Minibinder design against a Leotiomycetes tail fiber protein

This site on the tail fiber protein from Leotiomycetes posed a mixed chemical problem. Tryptophan and isoleucine side chains lay beside charged residues and accessible backbone, so a binder had to cover greasy surface while accommodating the polar groups around it.

Target sequence: MIVIGEGINGTIAEDARASLDEVIDQLRAEGRLEAGQETTHETLKWTTETIRAAGDFEKTVNLKPLETLGVTTGQGNMKGNIKWTGPIVYHDVLPDPPTYQQIAPGYEVIGILALGTLQLPEIGESGKKEISSGSVAYFRGSDPVVYRSCGGGRGILFYISI

Starting binder sequence: SQKELEKKVPEFYKTLAELEAEAKEVNKSQDEAYRKSIAQNLRGLRELIDALAEEMKKPEGEQDIEFAEDAASLSEIRANFIKDMFAKARQ

Modelled complex:
């Protein structure tokens, strides 16, 4: 199950997306965005624009929609629950069979802040879930299928400690 | 405030150095996947601290304080995440 939450302003998200063009172009030229055996994505260096995007998200985040995933959200500091990994780009081609990335121990939920349109398979359905630029997708860390994005999507990955 | 952010820069670099030193000890008992994860997290922390430091080097009237506050917040969160990784590795 993928839960869609409100994220950040679309212009901020697009600026962050564009800021990754040079590094992604280089990775693609090096063949690094073809199917990987150990991961489904590459972790990218923080840029000024992606730092702003993550910071803007932290100011407005509401984790109450995560109750739909069956997790209990606390009443405490919601900022302290977010553990940013960093900007990512998914590989252009999915491996066959699919590669699943294990979530770090102790995290219940993965969040992806979309930088540009992002399409993810929906768990338990035959369709794909489209995630608009600046929106956030949440899913349980135990759901390995969601790690398989379609065709080079970009985001800022984080974990939520509950 | 601008003065608080200026003070945080050297504090963050000191924290990074301490975490880098601690990683060498923790990594002795960990597999390659863990070592790669720690290295990636330490690189990310340095990148965030560098972003804050570069902004604070600008003349005071040219500084983007909101950006600097964002970089500082992400730096603190990343440093705490790394500390949690070390604590769990010792269990």
């Amino acid at each position: 199950m993928i839960v869609i939450g409100e994220g950040i302003n679309g212009t901020i998200a697009e600026d962050a997306r564009a800021s990754l063009d040079e590094v992604i172009d280089q990775l693609r030229a090096e063949g690094r965005l073809e199917a990987g055996q150990e991961t489904t994505h590459e972790t990218l260096k923080w840029t000024t624009e992606t730092i702003r995007a993550a910071g803007d998200f932290e100011k407005t985040v509401n984790l109450k929609p995560l109750e739909t995933l069956g997790v209990t959200t606390g009443q405490g500091n919601m900022k302290g629950n977010i553990k940013w990994t960093g900007p990512i780009v998914y590989h252009d081609v999915l491996p066959d069979p699919p590669t699943y990335q294990q979530i770090a121990p102790g995290y219940e939920v993965i969040g992806i802040l979309a930088l540009g349109t992002l399409q993810l398979p929906e768990i338990g359905e035959s369709g794909k879930k489209e995630i608009s630029s600046g929106s956030v997708a949440y899913f349980r860390g135990s759901d390995p299928v969601v790690y398989r994005s379609c065709g080079g999507g970009r985001g800022i990955l984080f974990y939520i400690s509950i | 405030s601008q003065k608080e952010l200026e003070k945080k820069v050297p504090e963050f670099y000191k924290t990074l150095a301490e975490l880098e030193a601690e990683a060498k000890e923790v990594n002795k008992s960990q597999d390659e996947a863990y070592r790669k994860s720690i290295a990636q997290n330490l690189r990310g922390l340095r990148e965030l601290i560098d972003a804050l430091a570069e902004e604070m080097k600008k003349p005071e009237g040219e500084q983007d304080i909101e950006f600097a506050e964002d970089a500082a917040s992400l730096s603190e969160i990343r440093a705490n995440f790394i500390k949690d990784m070390f604590a769990k590795a010792r269990q």

All structures and effects on binding described here came from computational prediction, not from experiment.

The starting binder met the target with its second and third helices. Its Leu48, Phe67 and Leu74 gathered around target Ile51, with both leucines also touching target Trp46, while its Asp64 and Asp70 formed salt bridges with target Arg52 and Lys59. Each candidate was made by changing the running best binder and was compared with it.

1. A51H with E66D was computed to be favorable. On helix 2, binder Ala51 had only grazed target Ile51, whereas His51 rested against target Thr47 and Ile51 and hydrogen-bonded to the backbone of Trp46. On helix 3, the shorter Asp66 gave up a marginal contact with target Lys59. The histidine was the likelier source of the gain, though it was not tested alone. Both changes were carried forward.

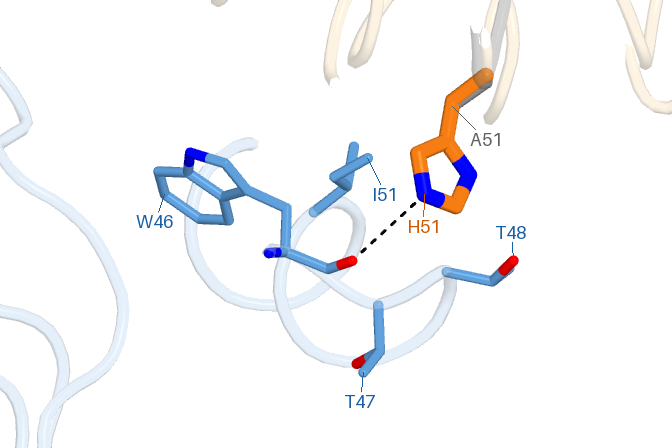
A51H beside target Trp46, Thr47 and Ile51, with the old side chain in gray, the new one in orange and target residues in blue. Dashes in these pictures mark polar contacts in a single prediction; the text follows the consensus of the predictions, so the two can differ.

2. With H51V and F67K, the modelled interaction got far weaker, and no reliable binding arrangement emerged. Valine could not make the side-chain hydrogen bond of binder His51, and lysine put a charge where binder Phe67, on helix 3, had covered target Thr48 and Ile51. Either could have been responsible, and neither was kept.

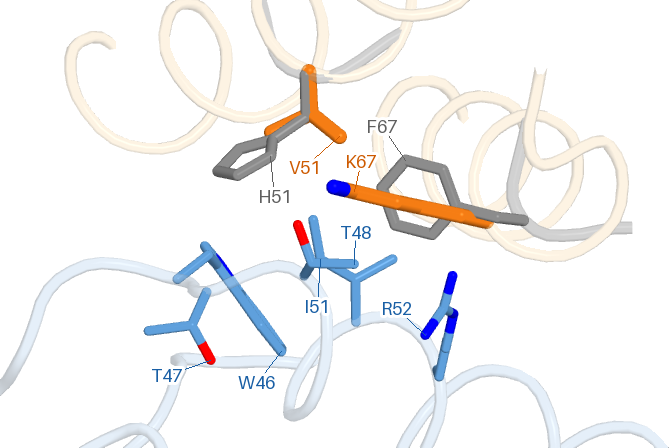
H51V and F67K overlaid on the earlier pose, near target Trp46, Thr48 and Ile51.

3. S75I and I77R, both on helix 3, were computed to be unfavorable and were dropped. Binder position 75 had no lasting target contact in either form. Binder Ile77 had lain against target Lys83 and Trp84; Arg77 instead formed a salt bridge with target Glu58 and hydrogen bonds to the backbone of Lys79, Gly80 and Ile82. These polar contacts may not have repaid the lost packing and the cost of stripping water from arginine.

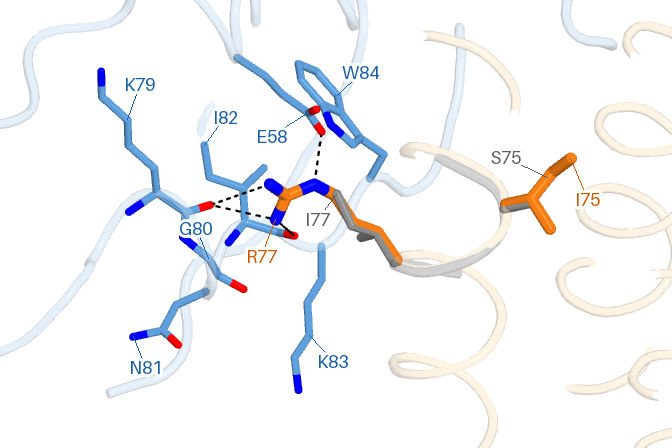
I77R and S75I with target Glu58 and the stretch from Lys79 to Trp84.

4. Combining E47K with L74I made the modelled interaction much weaker, so the running best stood. The candidate could not be placed with confidence. Binder Glu47, on helix 2, had lain along target Lys45, where another lysine might be repelled. Binder Leu74, on helix 3, had fitted among target Trp46, Ile51, Ala54 and Trp84, a space that might not suit isoleucine's branch near the backbone.

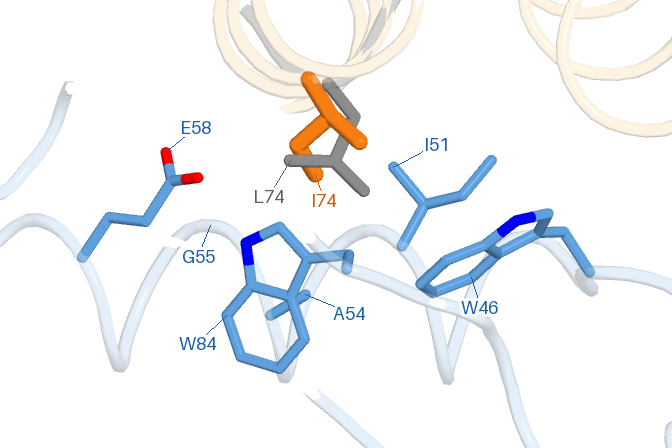
L74I overlaid on the earlier pose, among target Trp46, Ile51, Ala54 and Trp84.

5. The candidate carrying L48F and D70N was computed to be strongly unfavorable and was set aside. On helix 2, binder Phe48 touched target Trp46 and Ile51 as leucine had. On helix 3, neutral Asn70 stayed against target Gly55 but lost the salt bridge to Lys59. Binder Leu74, Phe81 and Asp84 also parted from target Trp46, Tyr159 and Lys83, respectively, suggesting that the bulkier ring, the missing charge or both had shifted helix 3.

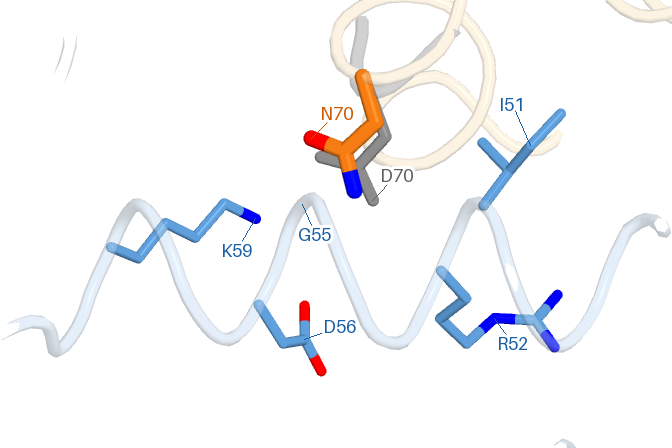
D70N near target Arg52, Gly55 and Lys59.

6. After D70H and F81E, the modelled interaction got weaker, and neither change was retained. Binder His70 touched target Gly55 without bridging to Lys59, although binder Asp66 took up that pairing. Further along helix 3, Phe81 had contacted target Lys83, Tyr107 and Tyr159, while Glu81 scarcely reached Lys83. The binder also lost links from Ser73, Leu74 and Asp84 to target Glu58, Ala54 and Lys83, consistent with a general loosening of this helix.

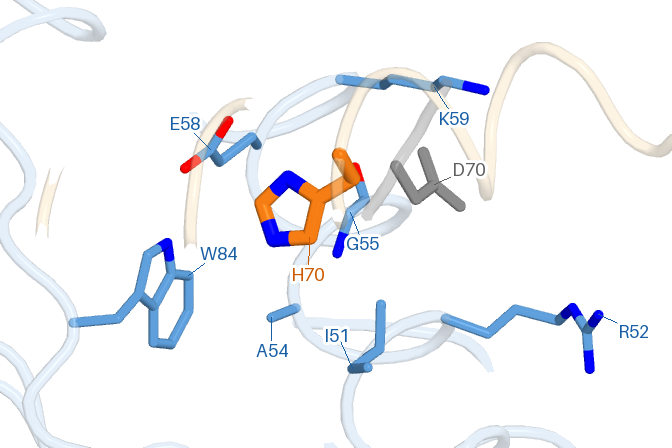
D70H near target Gly55, Glu58 and Lys59.

7. H51M plus F67E was computed to be highly unfavorable and was discarded. No dependable complex was predicted. Methionine could not reproduce the hydrogen bond from binder His51 to the target backbone, and glutamate brought a charge to the surface at target Thr48 and Ile51. Both signs of charge had now fared badly at binder position 67, but each time alongside loss of the histidine.

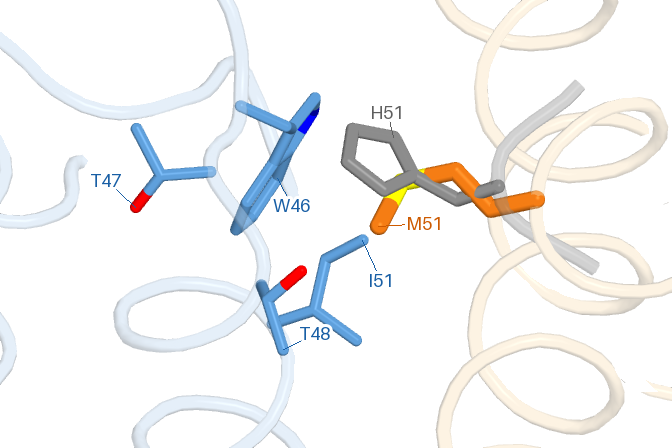
H51M beside target Trp46, Thr47, Thr48 and Ile51.

8. With G44L and R78A, the modelled interaction got stronger. Binder Gly44, on helix 2, had hardly reached target Trp46, whereas Leu44 lay against both Thr43 and Trp46, and binder Gln40 also came to rest on target Thr43. On helix 3, Ala78 gave up the arginine's hydrogen bonds to the backbone of target Trp84 and Thr85, and binder Leu74 lost contact with that Trp84. Better coverage of target Trp46 plausibly outweighed these losses, although removing the arginine may itself have helped. This candidate became the running best.

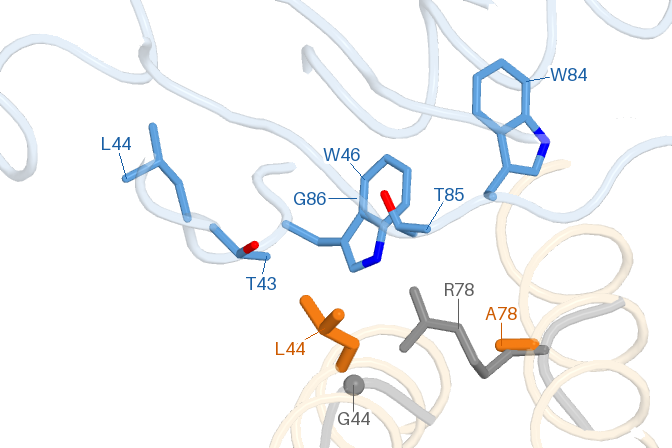
G44L and R78A with target Thr43, Trp46, Trp84 and Thr85.

9. Y34F and S37D left the modelled interaction about the same and were not adopted. Neither of these helix 2 positions held a target contact before or after, which probably explained why losing a hydroxyl and adding a charge mattered so little.

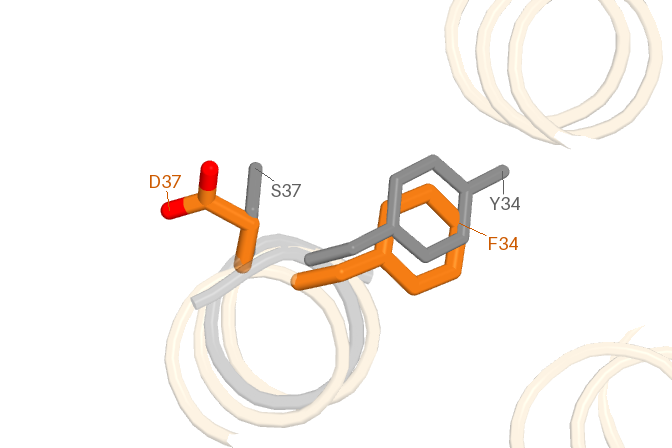
S37D and Y34F, with no target residue near enough to be drawn.

10. The pair Q40K and A68L was computed to be roughly neutral, leaving the running best in place. On helix 2, binder Lys40 still touched target Thr43 but lacked the glutamine's hydrogen bond to it, suggesting that this bond was dispensable. Binder position 68, on helix 3, made no lasting contact as alanine or leucine.

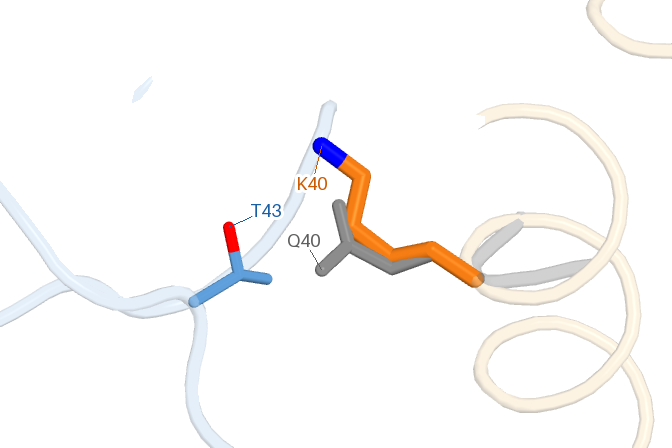
Q40K beside target Thr43.

11. Q40G together with H51N made the modelled interaction far weaker, and both were dropped. Binder Gly40 lost hold of target Thr43. Binder Asn51 still touched target Ile51 but lost the contact with Thr47 and the backbone hydrogen bond at Trp46. Asparagine may have lacked the ring's reach, and glycine may also have destabilized helix 2.

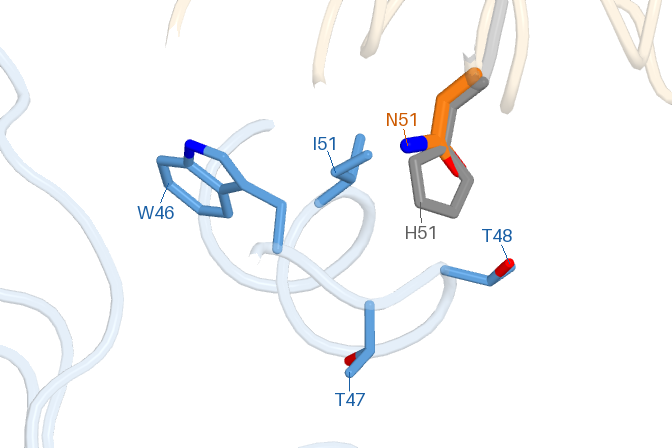
H51N beside target Trp46, Thr47 and Ile51.

12. L44F and H51E were computed to be very unfavorable and were not kept. Without a trustworthy predicted complex, the cause remained uncertain. Phenylalanine may have been too large for the place of binder Leu44 against target Thr43 and Trp46, while glutamate would have replaced the histidine ring with a charge beside target Ile51.

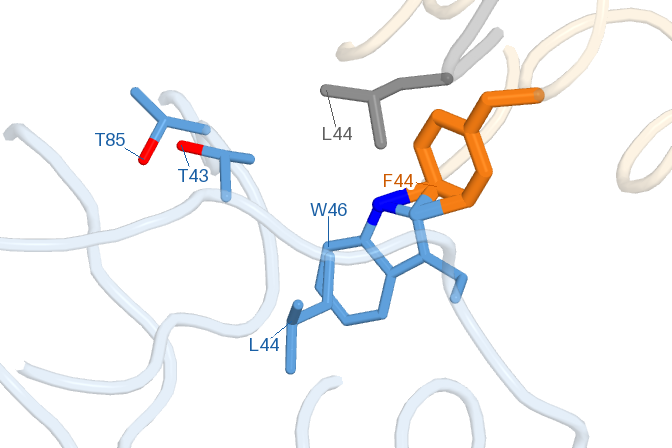
L44F near target Thr43, Leu44, Trp46 and Thr85.

13. Under E47I and D70E, the modelled interaction got much weaker, and the running best stayed. The binder found no convincing position. Its Glu47 had lain along target Lys45 and hydrogen-bonded to the backbone of Trp46, a polar role that an isoleucine side chain could not fill. Binder Glu70 preserved the charge that had paired with target Lys59, making it the milder change chemically.

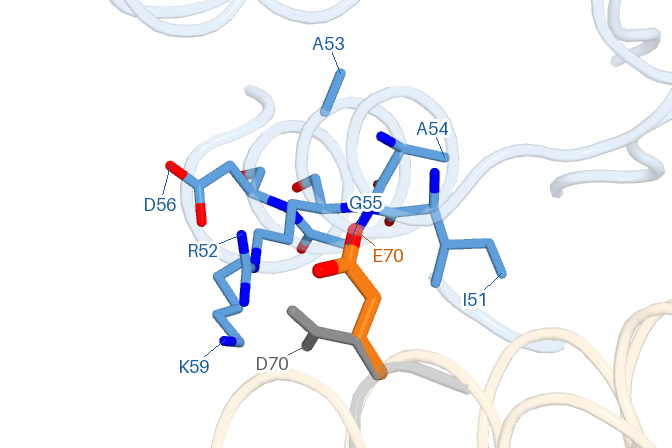
D70E overlaid on the earlier pose, near target Gly55 and Lys59.

14. L74M with I77M was computed to make little difference and was not carried forward. Binder Met74 kept the leucine's contacts with target Trp46, Ile51 and Ala54 and added Trp84. Binder Met77 lay against target Glu58 instead of Trp84, and binder Lys88 gained contact with target Tyr107. The flexible methionines seemed to redistribute packing without improving it.

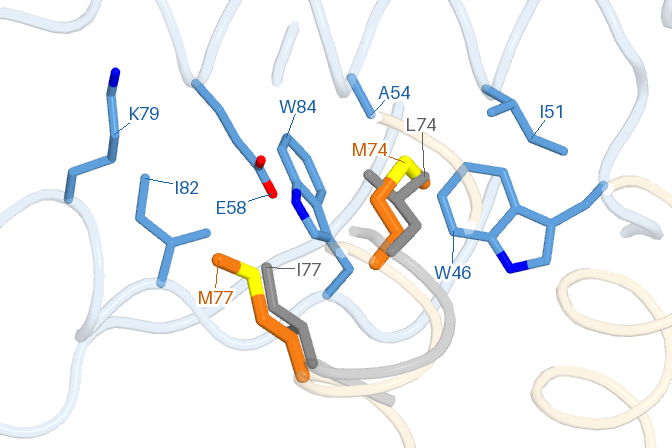
L74M and I77M among target Trp46, Ile51, Ala54, Glu58 and Trp84.

15. With D70E and K88M, the modelled interaction was essentially unchanged, and the running best remained. Binder Glu70 kept both the contact with target Gly55 and the salt bridge to Lys59. Late in helix 3, Met88 lost only the lysine's faint touch on target Pro105. The tolerance of D70E here pointed to E47I as the likelier cause of the decline in candidate 13.

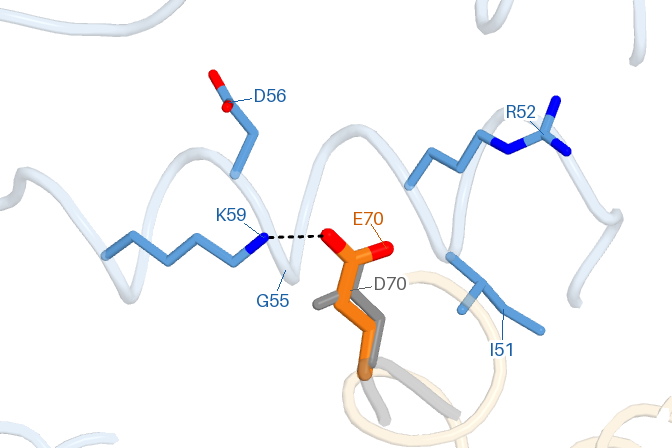
D70E beside target Gly55, Asp56 and Lys59.

16. The changes E47Y and D84E were computed to be strongly unfavorable and were rejected. The prediction settled on no reliable arrangement. Tyrosine put a bulky neutral ring where binder Glu47 had met target Lys45 and Trp46, and glutamate lengthened the helix 3 acid that had paired with target Lys83. Earlier results cast more suspicion on binder position 47, though D84E could not be cleared.

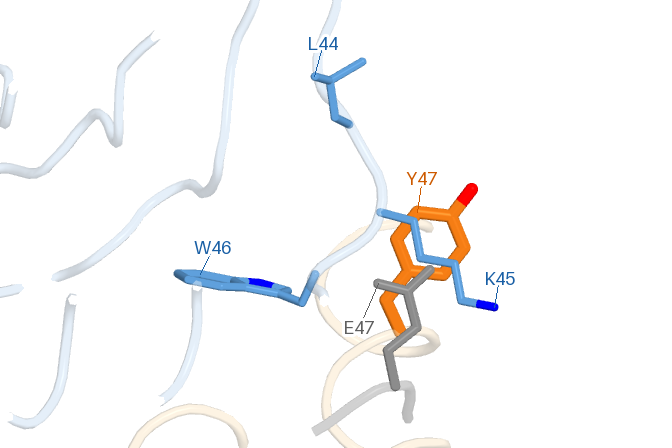
E47Y beside target Leu44, Lys45 and Trp46.

17. L44I and S73R made the modelled interaction far weaker and were not adopted. Binder Ile44 touched target Thr85 instead of Thr43 and Trp46. On helix 3, Arg73 replaced the serine's hydrogen bond to target Glu58 with a salt bridge, but came close to the like charge of target Lys59. Binder His51 gained packing against target Trp46, while binder Gln40 and Leu74 lost target Thr43 and Ala54. Altered branching, repulsion or both may have displaced the binder.

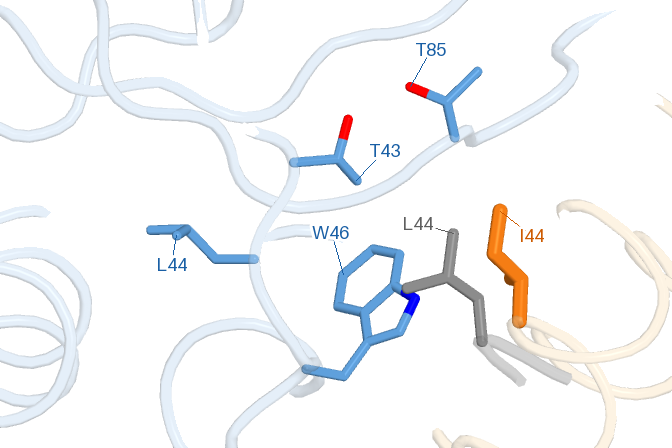
L44I near target Thr43, Trp46 and Thr85.

The overall best was candidate 8, which carried A51H, E66D, G44L and R78A. Its interface was predicted with confidence, and its modelled interaction was far stronger than that of the starting binder.

Final binder sequence: SQKELEKKVPEFYKTLAELEAEAKEVNKSQDEAYRKSIAQNLRLLRELIDHLAEEMKKPEGEQDIDFAEDAASLSEIAANFIKDMFAKARQ

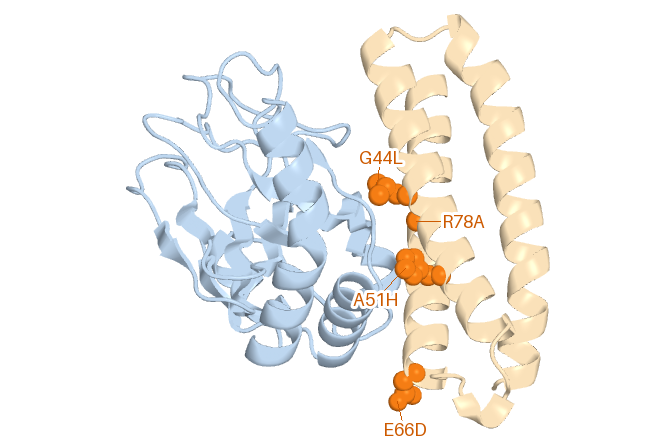
The final complex, with the target in pale blue, the binder in pale orange and the side chains that differ from the start as orange spheres.

The predictions favored a nonpolar cover over target Trp46 and Ile51, supplied by binder Leu44, Leu48, Phe67 and Leu74, with binder Glu47 and His51 hydrogen-bonding to the backbone of target Trp46. Binder Ile77 and Phe81 extended that cover to target Trp84, and methionines were tolerated together at binder positions 74 and 77. Around this core, the favored binder had acids at positions 64, 70 and 84 facing target Arg52, Lys59 and Lys83, with either aspartate or glutamate serving at 70. It also had a small polar Ser73 facing target Glu58 and a side chain at 40 long enough to reach target Thr43.

Because changes came in pairs, the warnings for single positions remained inferences. The predictions disfavored candidates that replaced binder Glu47 or His51, put a charge at 67, 73, 77 or 81, removed the acid at 70, or exchanged the core leucines for aromatic or beta-branched residues. New salt bridges did not rescue candidates that had lost nonpolar packing.